# Fitting a nanobody to DESAMIL20_588

The starting design is a nanobody that lays its three CDR loops across strands and helices of DESAMIL20_588, a putative bacterial regulatory protein. Every structure and binding outcome here is a prediction, with no measurement behind it.

Target: MKICVNIGFGSIVNKERVIAILSPDSTPIKKLKDEFKNTGKIIDATKGKKTRAILITDSGHIIMSAIAPQTLAERINET

Starting nanobody: DVQLVESGGGLVQPGGSLRLSCAASESTISGLIMAWYRQGPGEQRELVAVINSRGGTFYADSVKGRFTISRDNAKNMVYLLMSNLRPEDTAVYYCNRLYGKPWGQGTQVTVSS

A model of the two together, with the target as the first chain:
């Protein structure tokens, strides 16, 4: 029950499946989108808002979120 | 609060290897996403490697294939095995929770021919 994390707009993720949380400033969003293009492994949870974080999951999916990376990390590292 | 102490740095020739250690105390790290960062001379601190509570890993492109992050939850430790080191890997290396603060002293790695 406490293993789910809100990543914006009613979307949730199992925090144990998140490997990394990246900033678009440190990893160009376009490059990541191009790498995962046509794989079916891009999940957009921004509802069209500016992407502020990119979550890397253990399934090989990337998830785009409009929530800042530090906020997501704090939510995941909560006990 | 978690207290983190980095160690294992040193001077190494190009192509060499080092294993860095991160000893945690005051609290367990077993449920946390842990990371190694580095800061080279005159550079910003950058993310190097990440490991989640289930052992999944992620690496910066510049170190992928050469560095391995691992954890030993029973010992409350995180490690960074660095292989095939290059001069551009010269930096102070820091361990922390992902996006955590404050930063420790770090451990200096110098790769010099």

Numbering is sequential along each chain, not by an antibody scheme. In CDR1, L32 and I33 meet the target's helical residues N77 and I76, respectively. In CDR2, N52 hydrogen-bonds to the target backbone, while V50 and F58 cover a hydrophobic patch around target A20. CDR3 sets L98 and Y99 against target I21, and framework D61 forms a salt bridge with target K31.

Each round makes substitutions in the best nanobody so far, called the template.

## Round 1: L32I, I33Y, R97N, L98Y

Problem: What do two new tyrosines and two accompanying changes do?

Solution: With L32I, I33Y, R97N and L98Y, predicted binding is far weaker, so the template stays. In it, I33 rests on target I76 and L98 on target A20 and I21. The variant cannot be placed reliably. Its rings may crowd these hydrophobic sites, but no single substitution can be blamed.

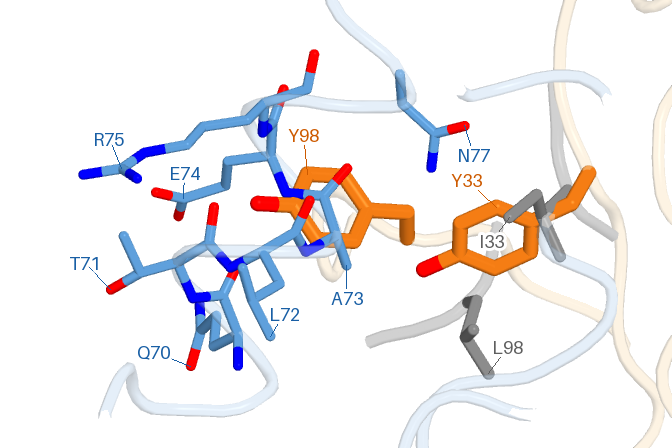
L98Y and I33Y overlaid on the template's pose, with old side chains gray, new ones orange, and target residues, including Q70, A73 and N77, blue. Only one of the repeated predictions is pictured each time, with dashes for its possible hydrogen bonds; some don't hold up in repeat predictions, and the text doesn't count them.

## Round 2: I33V, Y99Q

Problem: How do smaller side chains fare in CDR1 and CDR3?

Solution: I33V with Y99Q underperforms badly in silico and is dropped. The template's Y99 hydrogen-bonds to the backbone of target I21 and lies against I21, P69, Q70 and A73. Both substitutions remove nonpolar surface, which might explain why no dependable complex emerges.

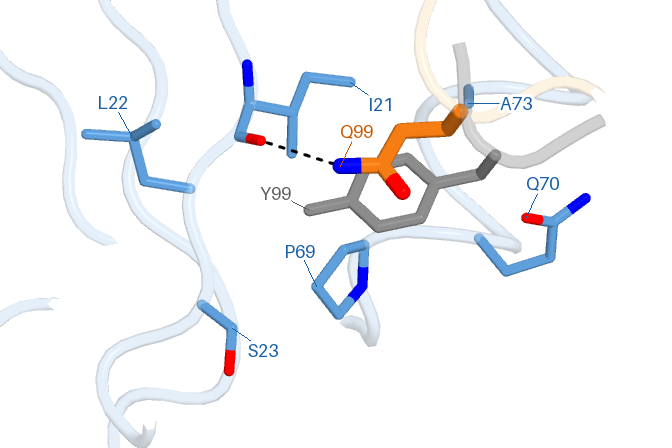
Y99Q beside target I21, P69, Q70 and A73.

## Round 3: G31T, N52K, R54S, G56S

Problem: What follows from moving a positive charge and replacing two glycines?

Solution: G31T, N52K, R54S and G56S make predicted binding much weaker and are discarded. The template's N52 hydrogen-bonds to the backbone of target E16 and V18. A long lysine probably cannot copy that short amide's geometry, though the new pose is uncertain and the other substitutions may contribute.

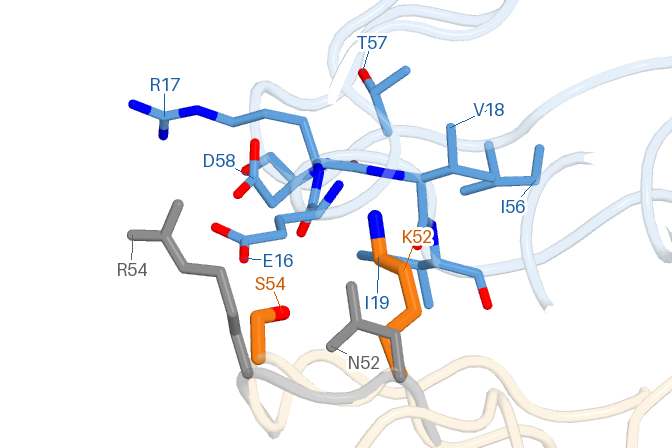
N52K and R54S overlaid on the template's pose, near target E16, R17, V18 and I19.

## Round 4: L32I, T57G, R97D, Y99L

Problem: What happens when all three loops change, with one charge reversed?

Solution: The L32I, T57G, R97D and Y99L variant greatly underperforms in silico, leaving the template in place. No convincing pose is found. Leucine lacks the hydroxyl that tyrosine can offer target I21, and glycine may loosen CDR2, but neither effect is isolated.

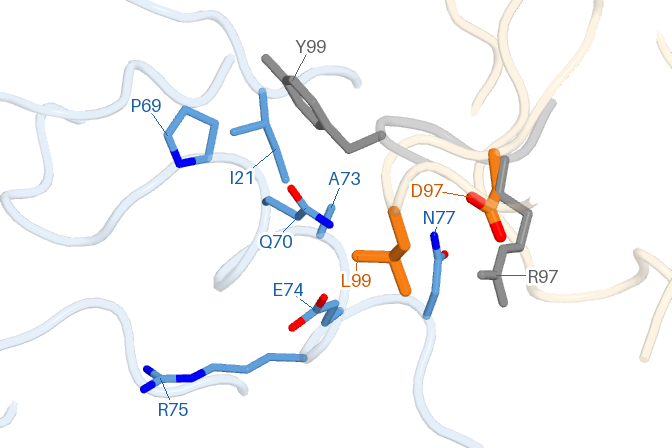
Y99L and R97D on the template's pose, with target I21, Q70, A73 and N77.

## Round 5: R54Q, G56Y

Problem: Binder R54 sits near the similarly charged target R17. What if it turns neutral while a nearby glycine gains a ring?

Solution: After R54Q and G56Y, predicted binding is far weaker, and neither is kept. In the template, R54 also leans on target E16, and G56 grazes target I19. With no trustworthy pose, losing a charge attraction to E16 and crowding the loop are both plausible causes.

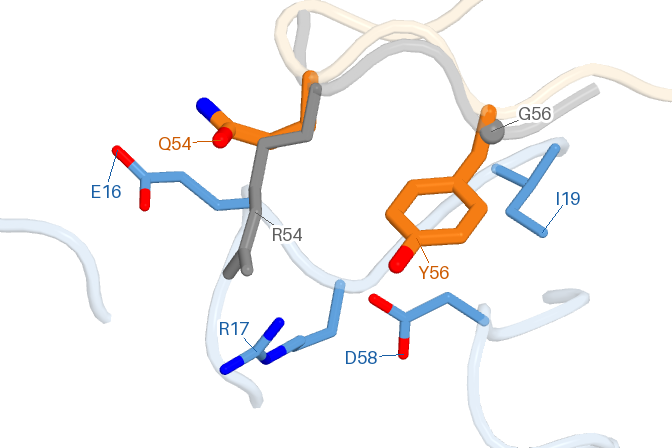
R54Q and G56Y near target E16, R17, I19 and D58.

## Round 6: G31T, L98H

Problem: How does a polar ring in CDR3 fare alongside a threonine in CDR1?

Solution: G31T with L98H outperforms in silico and becomes the template. H98 keeps leucine's contacts with target A20 and I21 and adds a hydrogen bond to the I21 backbone. Satisfying an exposed backbone group on a strand plausibly helps. T31 only brushes target M1 and N77, though its share cannot be separated.

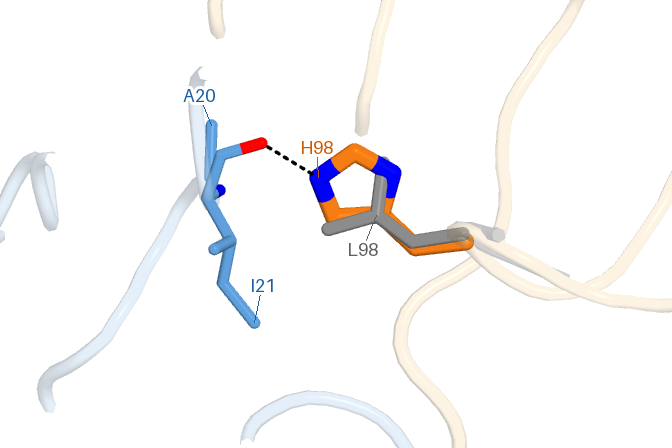
L98H beside target A20 and I21.

## Round 7: H98V, Y99H

Problem: What if the histidine moves one place along, with valine behind it?

Solution: H98V and Y99H leave predicted binding much weaker, so the template holds. Its H98 and Y99 both hydrogen-bond to the backbone of target I21. The variant has no reliable placement, perhaps because valine's side chain cannot make such a bond and histidine reaches less far than tyrosine.

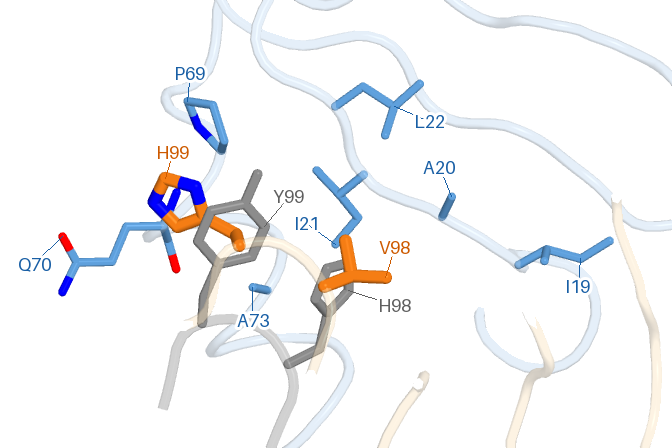
Y99H and H98V with target A20, I21, P69 and Q70.

## Round 8: L32Y, F58Y

Problem: What do tyrosines bring to binder positions 32 and 58?

Solution: With L32Y and F58Y, predicted binding is about the same, and the template is retained. Y32 touches target N77 as leucine does, and Y58 covers target A20, L22 and I56 as phenylalanine does. Both sites appear to accept tyrosine without gaining a partner.

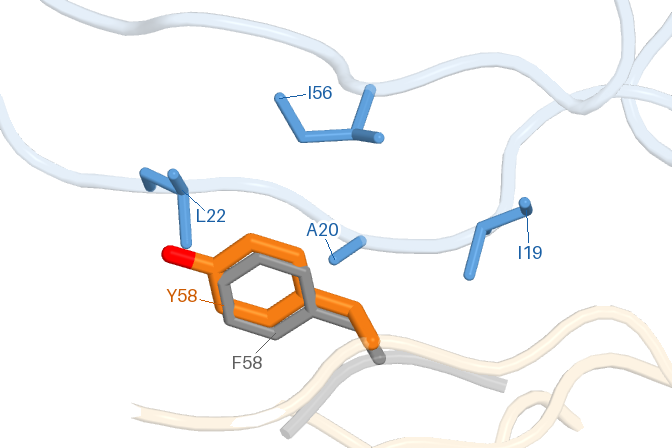
F58Y against target A20, L22 and I56.

## Round 9: T31G, I33L, F58Y, H98Q

Problem: What comes of restoring a glycine while reshaping three contacting side chains?

Solution: T31G, I33L, F58Y and H98Q give stronger predicted binding, and all enter the template. Where I33 packs only against target I76, L33 also reaches V18, I19 and I21, keeping its backbone hydrogen bond to target N77. Q98 preserves the bond to the target's I21 backbone but gives up A20. Y58 keeps the same partners, and G31 skims target N77.

Leucine branches farther from the backbone than isoleucine, which may let it fill this hydrophobic patch better. That is a likely contributor, though four substitutions share the result.

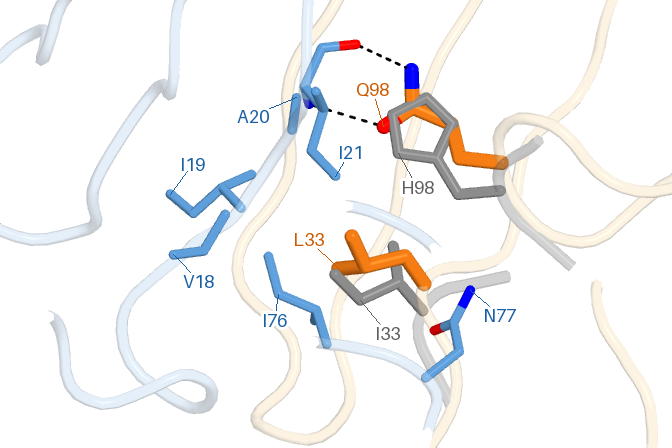
I33L and H98Q among target V18, I19, I21, I76 and N77.

## Round 10: R54H, Y99K

Problem: What if CDR2 gives up an arginine and CDR3 gains a lysine?

Solution: R54H plus Y99K underperforms by a wide margin in silico and is set aside. The variant's position is unresolved. Histidine may not replace arginine against target E16, and lysine brings a charge toward the nonpolar target I21, P69 and A73.

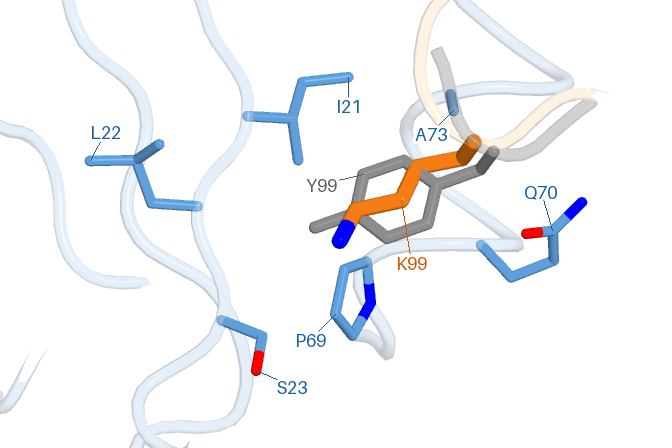
Y99K near target I21, P69, Q70 and A73.

## Round 11: L33P, Y58R

Problem: How do proline and arginine behave at two packing positions?

Solution: For L33P with Y58R, predicted binding is far weaker, and the template stands. No credible complex appears. Proline constrains the backbone and lacks an amide hydrogen, possibly disturbing the bond to target N77, while arginine puts a charge where a ring covers target A20, L22 and I56.

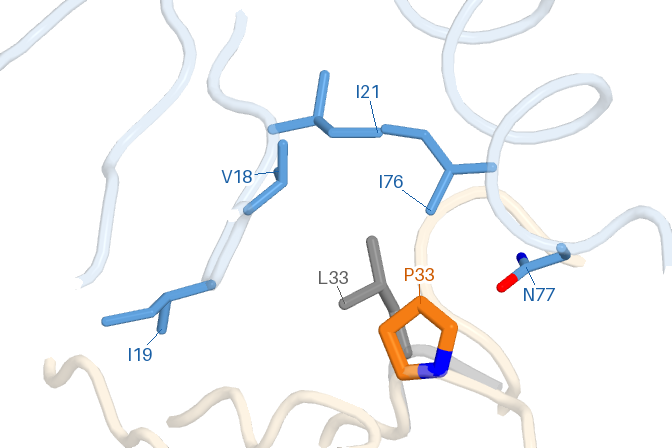
L33P overlaid on the template's pose, with target V18, I21, I76 and N77.

## Round 12: L33M, Y99T

Problem: What does a flexible methionine do together with a short threonine?

Solution: L33M and Y99T sharply underperform in silico and are not adopted. M33 retains most of leucine's contacts but misses target I19. T99 touches only target A73 and E74, losing I21, P69 and Q70. Binder Q98 also stops packing against I21. This retreat from the target strand seems to outweigh a new backbone hydrogen bond between binder R97 and target N77.

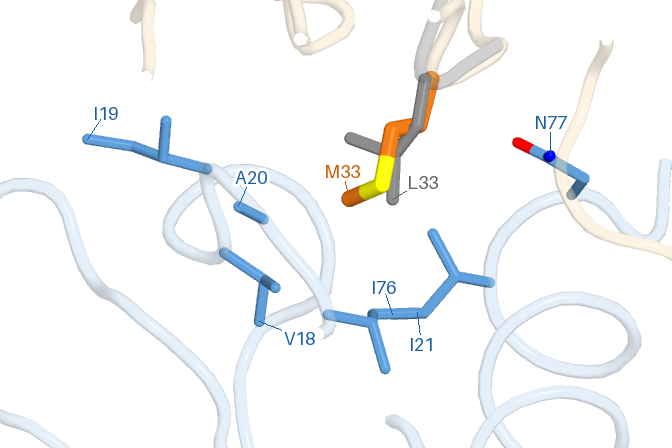
L33M among target V18, I19, I21 and I76.

## Round 13: L33W, G56M, Q98W, Y99W

Problem: How does the interface respond to larger side chains in every loop?

Solution: L33W, G56M, Q98W and Y99W make predicted binding much weaker, so none carries forward. The template's L33, Q98 and Y99 all converge on target I21. Three tryptophans probably cannot share that space, although there is no firm pose to confirm it.

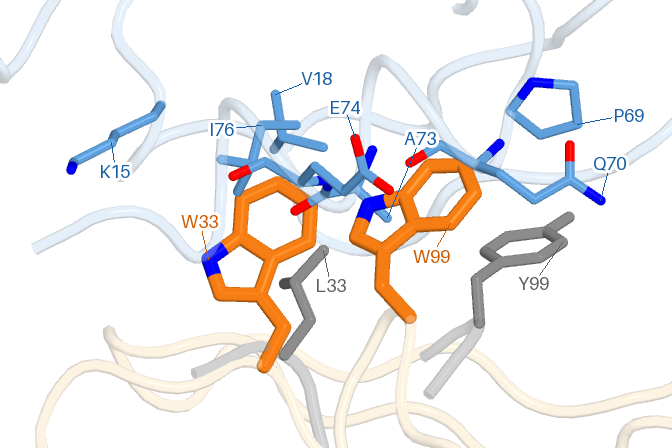
L33W and Y99W on the template's pose, near target V18, P69, A73 and I76.

## Round 14: L32T, Y58N

Problem: What about small polar residues at binder positions 32 and 58?

Solution: L32T with Y58N heavily underperforms in silico, and the template is unchanged. The variant finds no clear placement. Position 32 has accepted both leucine and tyrosine, so suspicion falls more on removing the ring from target A20, L22 and I56, without excluding threonine.

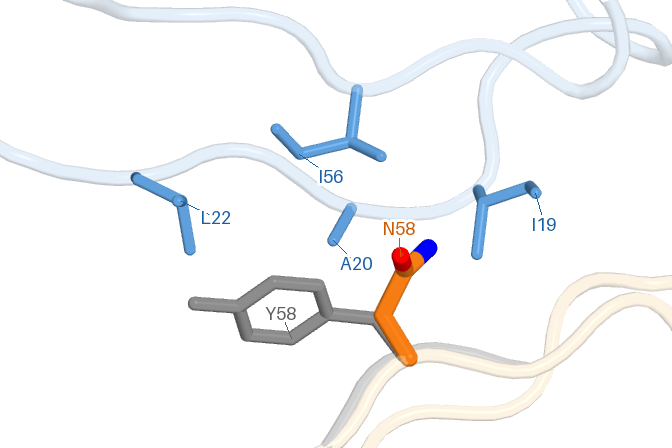
Y58N overlaid on the template's pose, beside target A20, L22 and I56.

## Round 15: L32I, Q98L

Problem: What if leucine returns to CDR3 while CDR1 takes isoleucine?

Solution: L32I and Q98L leave predicted binding roughly level and are not kept. I32 still meets target N77, and L98 touches target I21 without the hydrogen bond. Binder V50 and Y58 gain target I19, while binder L33, V50 and N52 lose packing on I21, A20 and V18, respectively. The bond from position 98 thus appears dispensable here.

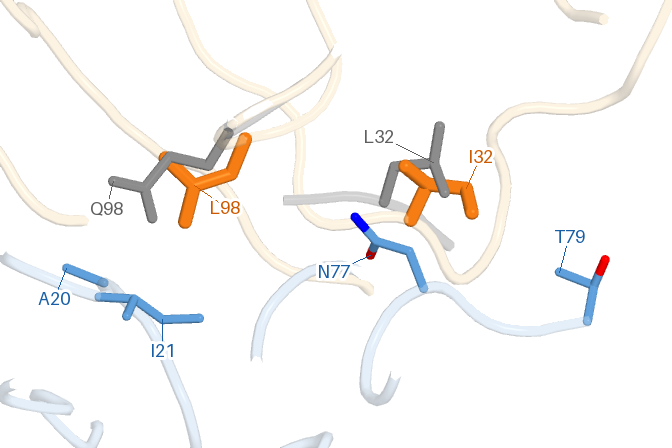
Q98L and L32I with target A20, I21, N77 and T79.

## Round 16: T57S, Y99G

Problem: What happens when a threonine is trimmed and a tyrosine side chain removed?

Solution: With T57S and Y99G, predicted binding is essentially unchanged, and the template stays. S57 brushes target I19 as before. G99 loses tyrosine's contacts but makes a backbone hydrogen bond to target Q70, and binder Q98 gains one to target N77. Glycine's flexibility may let the backbone compensate in a way other replacements cannot.

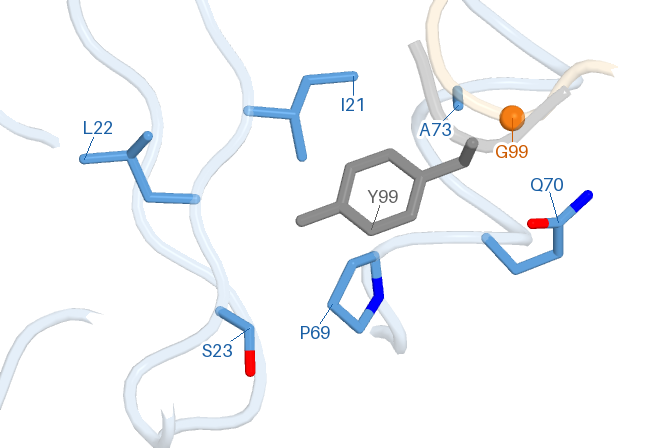
Y99G beside target I21, P69, Q70 and A73.

## Round 17: T28S, L32N

Problem: How do serine and asparagine fare at the edge of the interface?

Solution: T28S with L32N outperforms in silico and becomes the template. Binder position 28 has no lasting target contact before or after, and N32 rests on target N77 as leucine does. The contacts do not explain the gain.

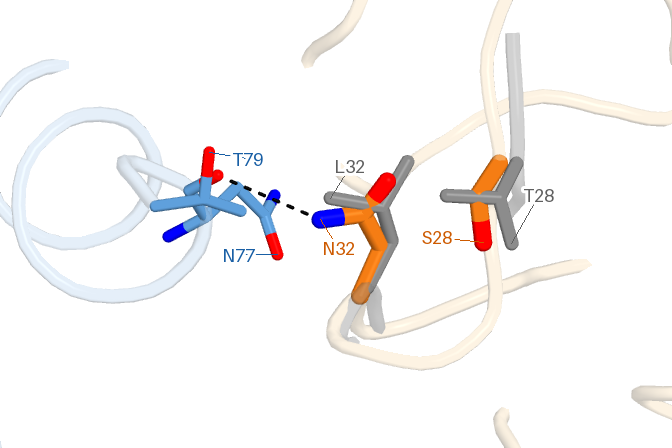
L32N and T28S with target N77 and T79.

## Round 18: N52F, Y99K

Problem: What results from adding a ring to CDR2 and trading one for lysine in CDR3?

Solution: Under N52F and Y99K, predicted binding is far weaker, and both are rejected. No pose is dependable. Phenylalanine cannot make asparagine's side-chain hydrogen bonds to the backbone of target E16 and V18, and lysine may again be a poor match near target I21.

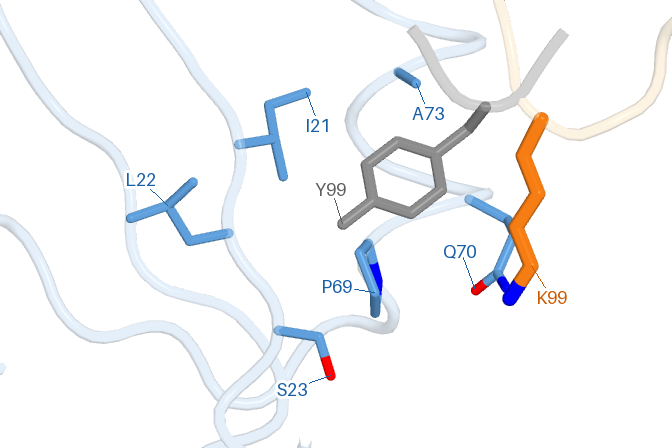
Y99K on the template's pose, near target I21, P69, Q70 and A73.

## The final design and what the target wants

The best design is the template from round 17: DVQLVESGGGLVQPGGSLRLSCAASESSISGNLMAWYRQGPGEQRELVAVINSRGGTYYADSVKGRFTISRDNAKNMVYLLMSNLRPEDTAVYYCNRQYGKPWGQGTQVTVSS

It carries T28S, L32N, I33L, F58Y and L98Q. Its predicted binding is far stronger than the starting design's, and its interface is modelled with confidence.

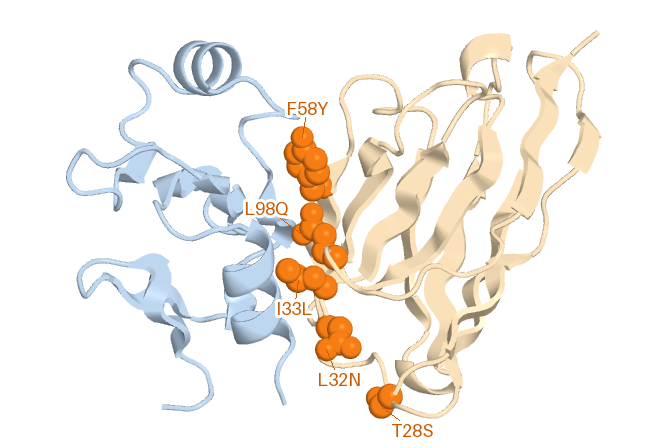
The final complex, with the target pale blue, the binder pale orange, and side chains that differ from the start as orange spheres.

The predictions favor a hydrophobic centre: leucine at binder position 33 against target V18, I19, I21 and I76, and phenylalanine or tyrosine at 58 over target A20, L22 and I56. Beside it, every well-performing design keeps N52 for the target backbone, R54 by target E16, and G56. Binder V50 and the D61 salt bridge persist but are untested.

In CDR3, the improved designs use histidine or glutamine at 98 to bond with the target's I21 backbone, though leucine is tolerated. Position 99 suits tyrosine, with glycine the only replacement seen in a variant that holds level. Position 32 is more permissive, and its asparagine is favored together with S28.

The predictions discourage several bulky rings around target I21, proline at binder position 33, a charged or small polar residue at 58, and other side chains at 52 or 99. Because these substitutions all come in combinations, each warning is an inference.